# Mutating a nanobody against a Sel1 repeat protein

Target, a Sel1 repeat family protein from Caulobacteraceae: MGFRFWKGLHMAQDTDETIDRLFNAGDDAWEEGDEAKAFGFFKQAAELGDIAAMLNVGYFLDEGLGVKADKAAALDWYRKAYDLGDASAANNIAILCREKNDAAGAADWFAKAADLGDGDALVELAKINIEGKGVPADEAKARAYLEKALGLPVDNGEDDGSIDVDQPFISQDGHEEAVELLAGLTR

Starting nanobody (VHH, 118 residues): EVQLQESGGGLVQAGGSLRLSCAASGSIFEEDYLGWYRQAPGKQREVVAVIISEDDTTYVDSVKGRFTISRDNAKNTVYLQMNSLKPEDTAVYYCNVMISDEDYEEEWGKGTLVTVSS

This is the structural model for those sequences.
Amino acid sequence: MGFRFWKGLHMAQDTDETIDRLFNAGDDAWEEGDEAKAFGFFKQAAELGDIAAMLNVGYFLDEGLGVKADKAAALDWYRKAYDLGDASAANNIAILCREKNDAAGAADWFAKAADLGDGDALVELAKINIEGKGVPADEAKARAYLEKALGLPVDNGEDDGSIDVDQPFISQDGHEEAVELLAGLTR
Amino acid sequence: EVQLQESGGGLVQAGGSLRLSCAASGSIFEEDYLGWYRQAPGKQREVVAVIISEDDTTYVDSVKGRFTISRDNAKNTVYLQMNSLKPEDTAVYYCNVMISDEDYEEEWGKGTLVTVSS
């Protein structure tokens, strides 16, 4: 499970139109390999309240892209995005917990991501319960998480209107992993 | 190292105009990115106008059509022309430069107060 970020066209209202231009400038700079420029524009959009930009600023600070790496500052930006309802931010915090060998914290933050509709976080929770990392091993819990994940709409990356990003969904890779893991538990 | 100094603030009647200047102590290069921010009493500092690229500028909606950001590289100076000023434009105005030669680095001016009376 990797860190999440936002890339691509951003749509907006009046203040959101300025946010969109700043975000798109950041994305263009990123495509050109100018990470410092990308960070600066994403930071301006994040300061205007854009959640996707908050996630990206956190990611750049986390990885040291165009800016001196600062995991504490990254956590602060992820927390702001999470407080505004961003499931991907909760996922990124969970990964930061893993990097610090805080398995219980990682499990807690994956649960928060799942509560916000992140179907891939359900698969992570299943693996945590199979292995007993940060929580006691619990095959019944793992199965329940996998069954819930498999009941979600699958995002195959196509814009066909089948996915409402404001509702729970799971990635194609997450769905495939859930199928494989559940089969392993059953037989 | 770049040091920035704003000037041109003051007291102005609603509907009036001001031109803010931001003089840099070092060279401002074409690839350096420039913006104007403002901080009203009791509020967070917010972006007002940005030069995104050489000929591309953007503005927050509240100032669109009234404010113009520009630069004069020969004078090492950034400007903010503010027309049709409103009391809600009252703030300390800061210029900012983002240096793109290495890791992200930004420099701020000390600010200039603009007061717009009704």
């Amino acid at each position: 499970m990797g860190f999440r970020f936002w890339k691509g066209l951003h749509m907006a209202q009046d203040t959101d139109e300025t946010i969109d231009r700043l975000f798109n400038a950041g994305d263009d700079a990123w495509e050109e390999g100018d990470e410092a420029k990308a960070f600066g524009f994403f930071k301006q959009a994040a300061e205007l309240g854009d959640i996707a930009a908050m996630l990206n600023v956190g990611y750049f600070l986390d990885e040291g892209l165009g800016v001196k790496a600062d995991k504490a500052a990254a956590l602060d930006w992820y927390r702001k995005a999470y407080d505004l309802g961003d499931a991907s931010a909760a996922n990124n915090i969970a990964i930061l917990c893993r990097e610090k060998n805080d398995a219980a914290g990682a499990a807690d933050w994956f649960a928060k991501a799942a509560d916000l509709g992140d179907g891939d976080a359900l698969v992570e929770l299943a693996k945590i319960n199979i292995e007993g990392k940060g929580v006691p091993a619990d095959e019944a819990k793992a199965r329940a998480y996998l069954e819930k994940a498999l009941g979600l709409p699958v995002d195959n990356g196509e814009d066909d209107g089948s996915i409402d990003v404001d509702q729970p969904f799971i990635s194609q890779d997450g769905h495939e992993e859930a199928v494989e893991l559940l089969a392993g538990l059953t037989r | 190292e770049v040091q920035l100094q704003e000037s041109g603030g003051g007291l102005v009647q609603a509907g009036g105009s001001l031109r803010l200047s931001c003089a840099a102590s070092g060279s401002i290069f074409e690839e350096d990115y420039l913006g104007w921010y403002r901080q009203a009493p009791g509020k967070q500092r917010e972006v007002v106008a940005v030069i995104i690229s050489e000929d591309d500028t953007t503005y927050v909606d509240s100032v669109k059509g009234r404010f113009t950001i520009s630069r004069d590289n020969a004078k090492n100076t950034v400007y903010l022309q503010m027309n049709s000023l409103k009391p809600e434009d009252t703030a300390v105005y800061y210029c900012n430069v983002m240096i793109s030669d290495e890791d992200y680095e930004e420099e701020w001016g000390k600010g200039t107060l603009v007061t717009v009376s009704s």

The site comprised target helices around E17–A25 and A36–L48, plus a loop at G66–K68. The nanobody's CDR2 lay against target T18, R21, L22 and F41, CDR1 reached K37 and F41, and CDR3 covered A36, F39, G40 and the loop. Salt bridges joined binder D56, K64 and E106 to target R21, E17 and K43, respectively. Numbering is sequential along each chain, with no antibody scheme applied.

All structures and binding changes here were computed, and none was checked by measurement. Each design was built on and compared with the best so far, called the reference.

## Design 1: I52V/S100R/Y104F

Binder I52, in CDR2, rested against target R21 and F41. In CDR3, S100 grazed target D34, while Y104 lay across target A36, F39, G40 and V67 and made a backbone-to-backbone hydrogen bond with G66.

Predicted binding was much weaker, and no reliable complex emerged. Valine may have underfilled the space beside target F41, or arginine may have been repelled by target K37, but the effects could not be separated.

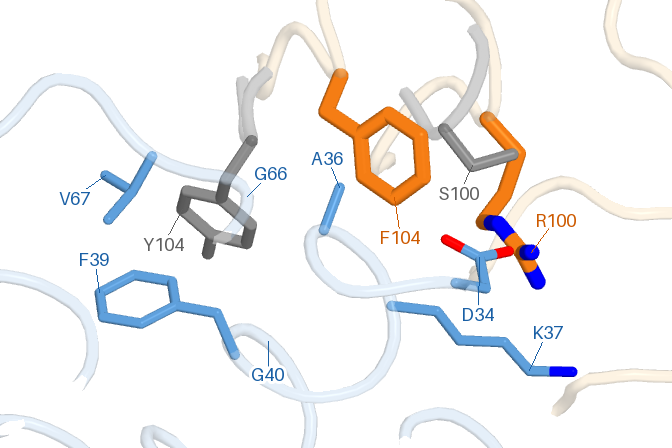
Y104F and S100R overlaid on the reference pose near target D34, A36, K37 and F39, with old side chains gray, new ones orange and target residues blue. Throughout, dashed lines are the polar contacts of just the one model drawn; a bond that most other predictions lack is treated as absent in the text.

## Design 2: T58L

Binder T58, in CDR2, touched target R21 and L22. Replacing it with leucine was predicted to be neutral.

Leucine kept both partners and added target T18. However, binder V50 lost target L22, and binder Y59 lost its backbone hydrogen bond to T18, so gains and losses probably cancelled. The reference stayed unchanged.

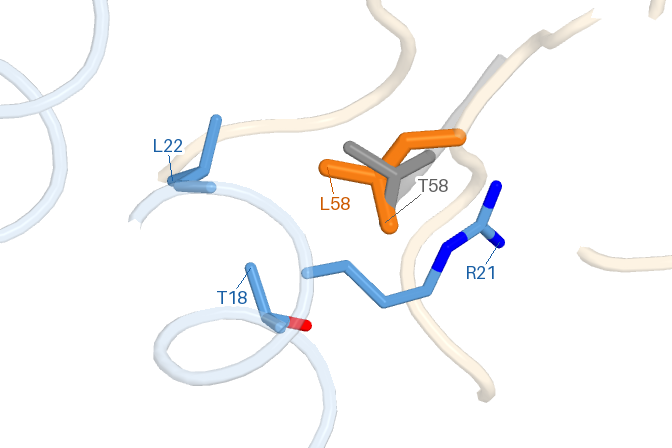
T58L beside target T18, R21 and L22.

## Design 3: I52S/D103S

Serine replaced both binder I52, which met target R21 and F41, and D103, which leaned on target V67 from CDR3.

The calculation strongly disfavored the pair and could not place the nanobody with confidence. Serine offers little nonpolar surface, so losing isoleucine's cover of target F41 was a plausible cause, though D103S may have contributed.

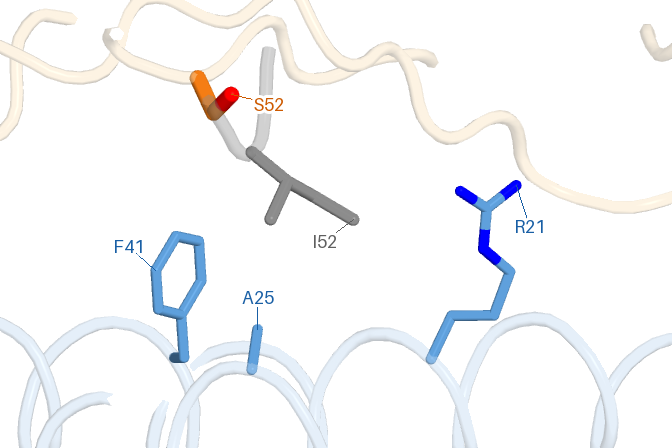
I52S overlaid on the reference pose near target R21, A25 and F41.

## Design 4: I52N/M98Y

Asparagine replaced binder I52 beside target R21 and F41, and tyrosine replaced M98, a CDR3 residue lying against target K37 and G40.

This was predicted to be highly deleterious, with no dependable binding mode. A polar amide may suit the face of target F41 poorly, and a rigid ring may not fit where flexible methionine lay close to the helix.

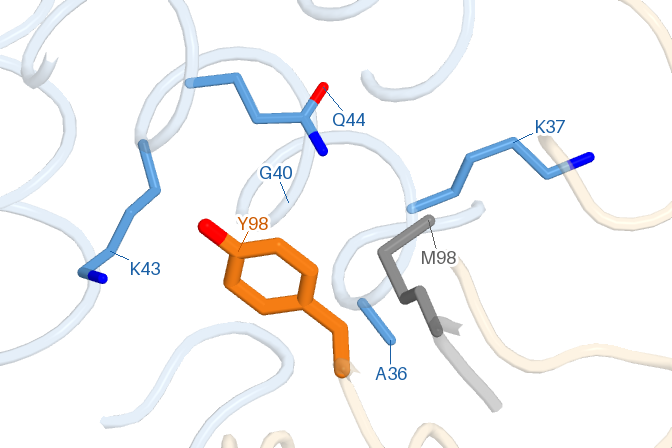
M98Y near target K37, G40, K43 and Q44.

## Design 5: Y104H

Binder Y104 covered target A36, F39, G40 and V67. Histidine alone made predicted binding far weaker and left the pose uncertain.

As a single mutation, this showed that position 104 mattered. Target G40 has no side chain and A36 only a methyl, leaving a shallow nonpolar patch beside F39. Histidine's smaller, more polar ring probably covered it poorly.

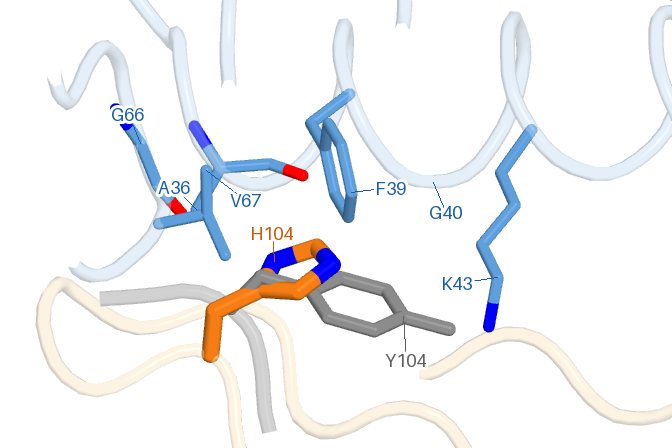
Y104H near target A36, F39, G40 and V67.

## Design 6: D103N/Y104F

Binder D103 touched target V67, and Y104 occupied the adjoining patch at target F39 and G40. Removing the charge from one and the hydroxyl from the other was predicted to be very harmful.

No trustworthy complex was obtained, so there were no contacts to explain why two such conservative mutations cost so much.

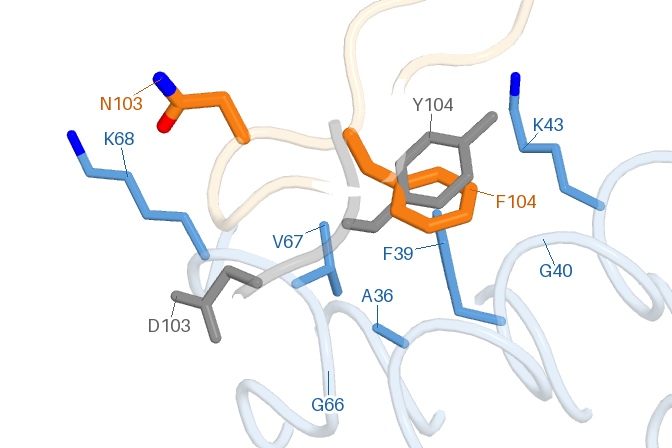
D103N and Y104F near target F39, G40, G66 and V67.

## Design 7: V50T/T58E/Y104I

In CDR2, binder V50 touched target L22 and Q44, and T58 touched R21 and L22. Binder Y104 lay over the target's G40 patch.

The combination was heavily disfavored by the calculation, which found no convincing pose. It put polar groups beside target L22 and swapped a flat ring for a branched chain, and either could have spoiled the fit.

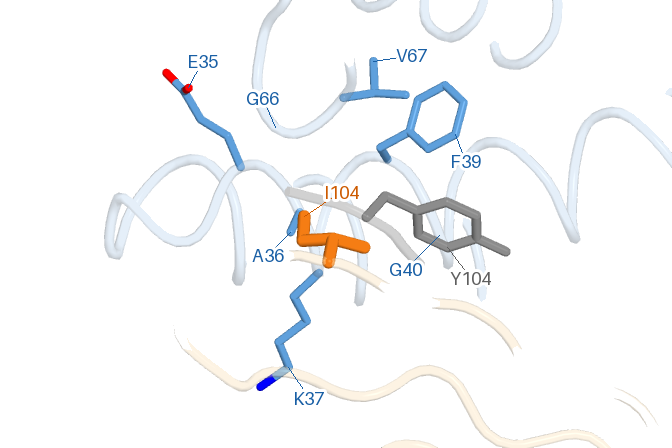
Y104I overlaid on the reference pose near target A36, F39, G40 and V67.

## Design 8: D103F

Binder D103 had contacted only target V67. With phenylalanine there, predicted binding was stronger, and this design became the reference.

F103 lay against both target G66 and V67, and binder S100 gained contact with target K37. In this background the ring may have covered the uncharged part of the loop better and helped seat CDR3.

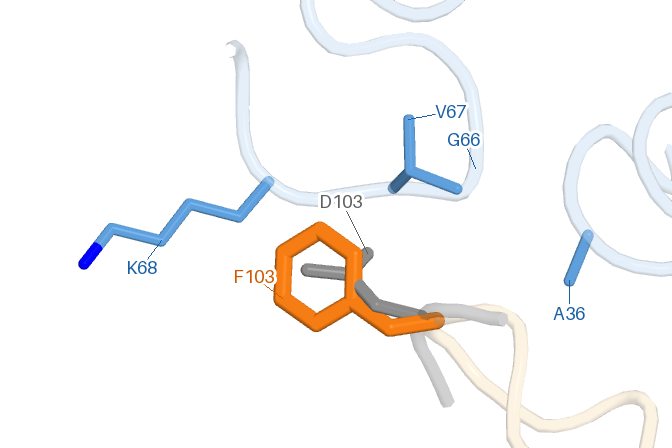
D103F beside target G66, V67 and K68.

## Design 9: I52E/F103L/Y104F

Binder I52 sat against target R21 and F41, F103 against G66 and V67, and Y104 against the patch around G40.

Predicted binding fell sharply, and the nanobody's position was unresolved. Glutamate might in principle pair with target R21, but burying its charge against F41 would be costly. This was another loss involving I52, although again in company with other mutations.

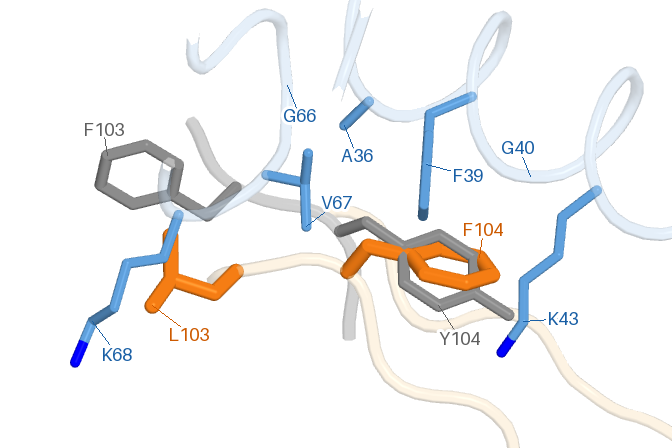
F103L and Y104F near target F39, G40, G66 and V67.

## Design 10: Y59Q/Y104F

Binder Y59, in CDR2, made a backbone hydrogen bond to target T18, and Y104 covered target A36, F39, G40 and V67. The pair was predicted to be beneficial and was carried forward as the reference.

Q59 kept the bond, which needs no particular side chain. F104 retained A36, F39, G40 and the backbone bond to G66, while trading V67 for K43. The tyrosine hydroxyl thus appeared dispensable here, and the earlier losses involving Y104F probably depended on the accompanying residues. Neither mutation could be credited alone.

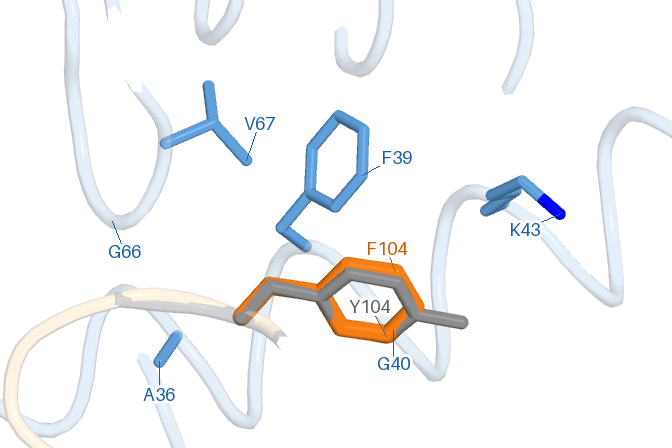
Y104F beside target A36, F39, G40 and K43.

## Design 11: V50Y/F104V/E106W

Binder V50 touched target L22 and Q44, F104 covered the G40 patch, and E106, in CDR3, formed a salt bridge with target K43.

These mutations were predicted to be severely harmful, and no credible arrangement was found. Crowding at position 50, an underfilled patch at 104 and the missing salt bridge were all possible causes.

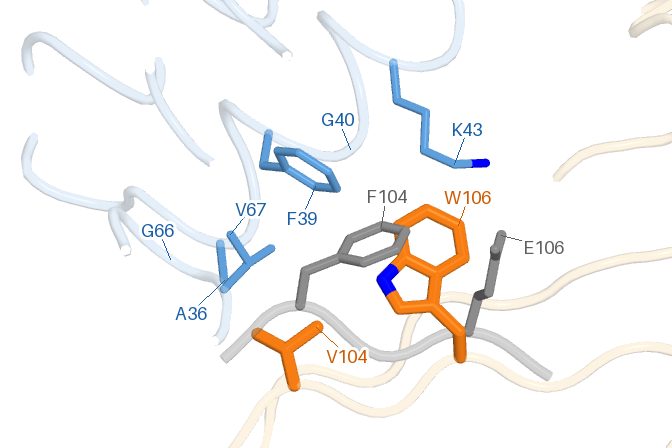
F104V and E106W overlaid on the reference pose near target F39, G40 and K43.

## Design 12: T58L/F103N

In the reference, binder T58 hydrogen-bonded to target T18 and touched R21, while F103 lay on target G66 and V67. The calculation disfavored the double mutation.

L58 touched target T18, R21 and L22 but could not make the hydrogen bond, and N103 still reached G66 and V67. Binder Y33 lost target F41, and binder V50 lost L22 and Q44. T58L had been neutral earlier, but threonine now had a bond to lose, so either mutation could have been responsible.

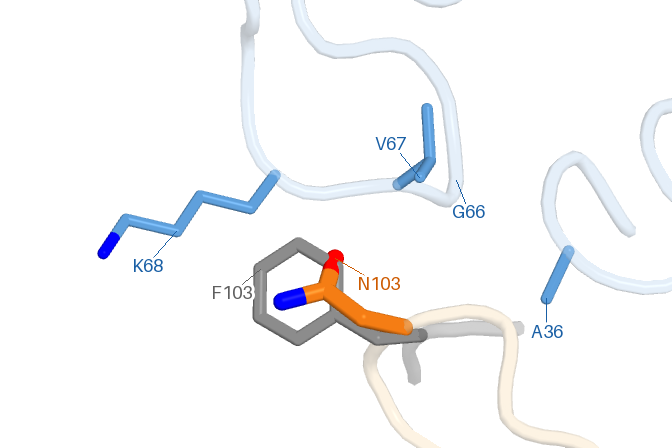
F103N beside target G66, V67 and K68.

## Design 13: M98R/F104I

Binder M98 lay along target G40, F41 and Q44, and F104 covered A36, F39, G40 and K43. Predicted binding was far weaker with arginine and isoleucine in their places.

R98 hydrogen-bonded to the backbone of target G40, but lost F41 and Q44 and brought its positive charge close to target K43. I104 kept A36, F39 and the G66 bond and reached V67, but left G40 and K43. Binder Y33, I52 and T58 also lost contacts. Charge repulsion and poorer coverage of the helix probably outweighed the new bond.

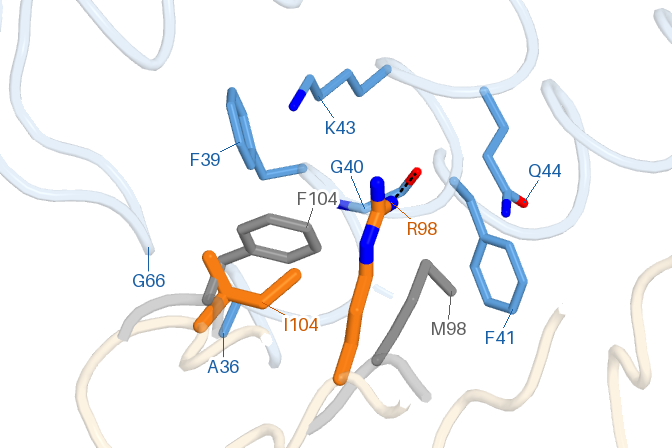
M98R and F104I near target F39, G40, F41 and K43.

## Design 14: Y33M

Binder Y33, in CDR1, hydrogen-bonded to target K37 and rested against both K37 and F41. Methionine was predicted to be harmless but no improvement, so it was not kept.

M33 touched only target F41, while binder I52 lost target L22 and M98 lost F41. The tyrosine's bond to K37 apparently contributed little, as is common where water competes for a surface lysine.

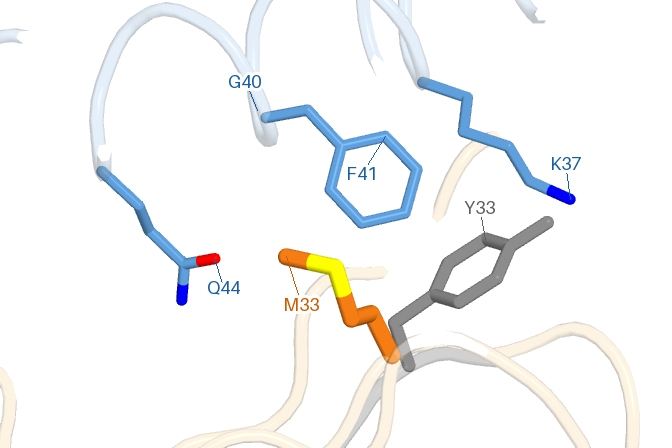
Y33M near target K37 and F41.

## Design 15: T58Y/D101E/F104Y

Binder T58 bonded to target T18 and touched R21, D101 in CDR3 brushed target A36, and F104 covered the G40 patch. The result was weaker predicted binding.

The nanobody shifted. Y58 met target D16, T18 and L48, E101 only skimmed D34 and A36, and Y104 touched F39, G40 and V67 while keeping its G66 bond. Binder Y33, Y37 and V50 found new partners around target Q44, E47 and L48, but Y33 left K37 and F41, and Y37 lost its hydrogen bond to Q44. Tyrosine had fitted at 104 before, so the bulk at 58 was the likelier cause.

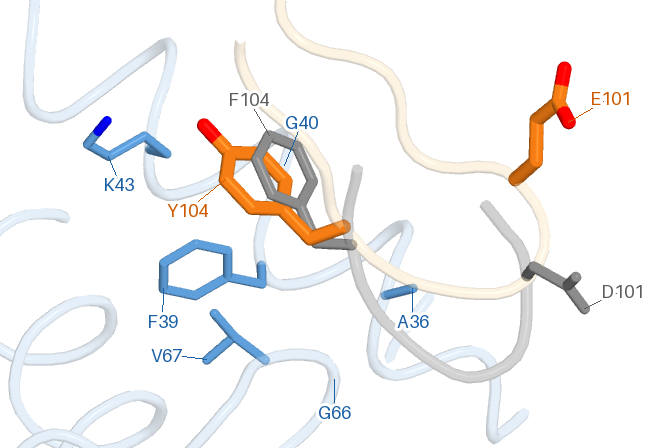
D101E and F104Y near target A36, F39, G40 and V67.

## Design 16: E31D/Y33T/S100F

Binder E31, in CDR1, had no steady target contact. Y33 engaged target K37 and F41, and S100 touched K37. Together the mutations were predicted to be helpful, giving a new reference.

D31 still made no lasting contact, T33 kept only target F41, and binder I52 lost target R21. F100 lay against target A36 and K37. Its ring may have covered the lysine's hydrocarbon stem as the smaller residue at 33 made room, though no variant isolated that effect.

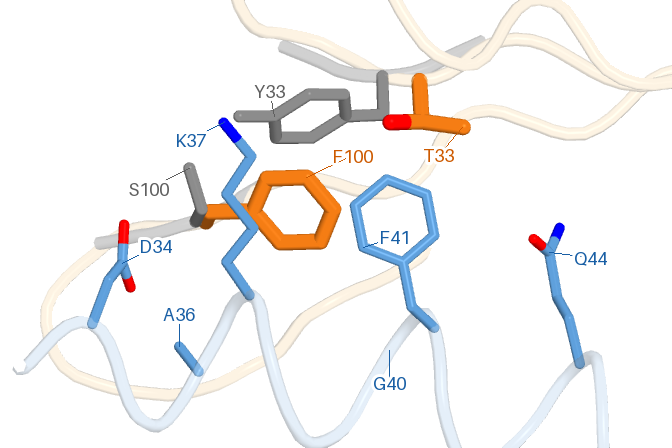
Y33T and S100F near target A36, K37 and F41.

## Design 17: E102G/F103D

Binder E102, in CDR3, lightly touched target A36 and G66, and F103 lay on G66 and V67. The pair was predicted to be neutral, and the reference was retained.

G102 only brushed target A36, while D103 reached both G66 and V67. This qualified the lesson of design 8: with F100 and F104 present, the ring at 103 may have mattered less, or glycine may have offset its loss.

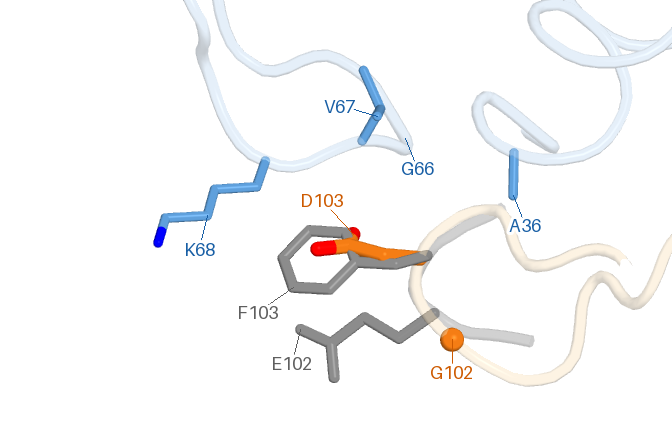
E102G and F103D near target A36, G66 and V67.

## The best design

Design 16 was the best overall, carrying E31D/Y33T/Y59Q/S100F/D103F/Y104F. Its predicted binding was far stronger than that of the starting nanobody, and its interface was modelled with confidence.

Final sequence: EVQLQESGGGLVQAGGSLRLSCAASGSIFEDDTLGWYRQAPGKQREVVAVIISEDDTTQVDSVKGRFTISRDNAKNTVYLQMNSLKPEDTAVYYCNVMIFDEFFEEEWGKGTLVTVSS

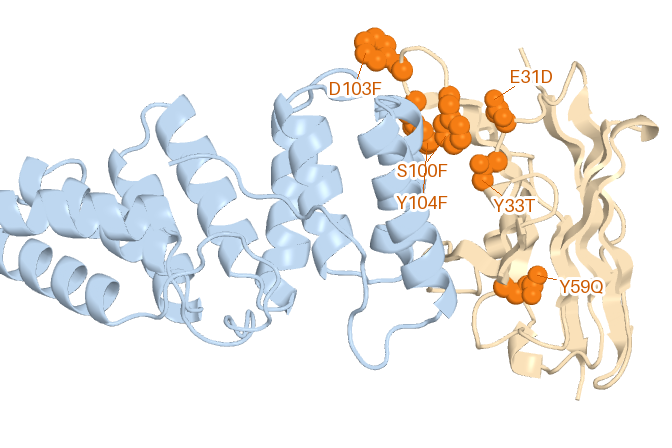
The final complex, with the target pale blue, the binder pale orange and side chains that differ from the start as orange spheres.

## What the predictions favored for this target

The calculations favored an aromatic CDR3 over the target's A36–G40 surface and G66–V67 loop. Binder position 104 did best with phenylalanine or tyrosine. Histidine alone was strongly disfavored there, as were the combinations containing isoleucine or valine. Phenylalanine at 103 was helpful but appeared replaceable in some contexts, and phenylalanine at 100 belonged to a favored combination.

Around target L22 and F41, the predictions favored keeping binder V50, I52 and M98 nonpolar and of moderate size. Every design that altered one of them was strongly disfavored, although always with other mutations present. Position 33 tolerated methionine or threonine against F41, while 58 was best left as threonine, bonded to target T18.

The best model also kept the salt bridges from binder D56, K64 and E106, the bond from Y37 to target Q44, and the backbone bonds from positions 57, 59 and 104, though none was tested alone. The predictions argued against polar residues at 52, large rings at 50 or 58, and positive charge near target K43.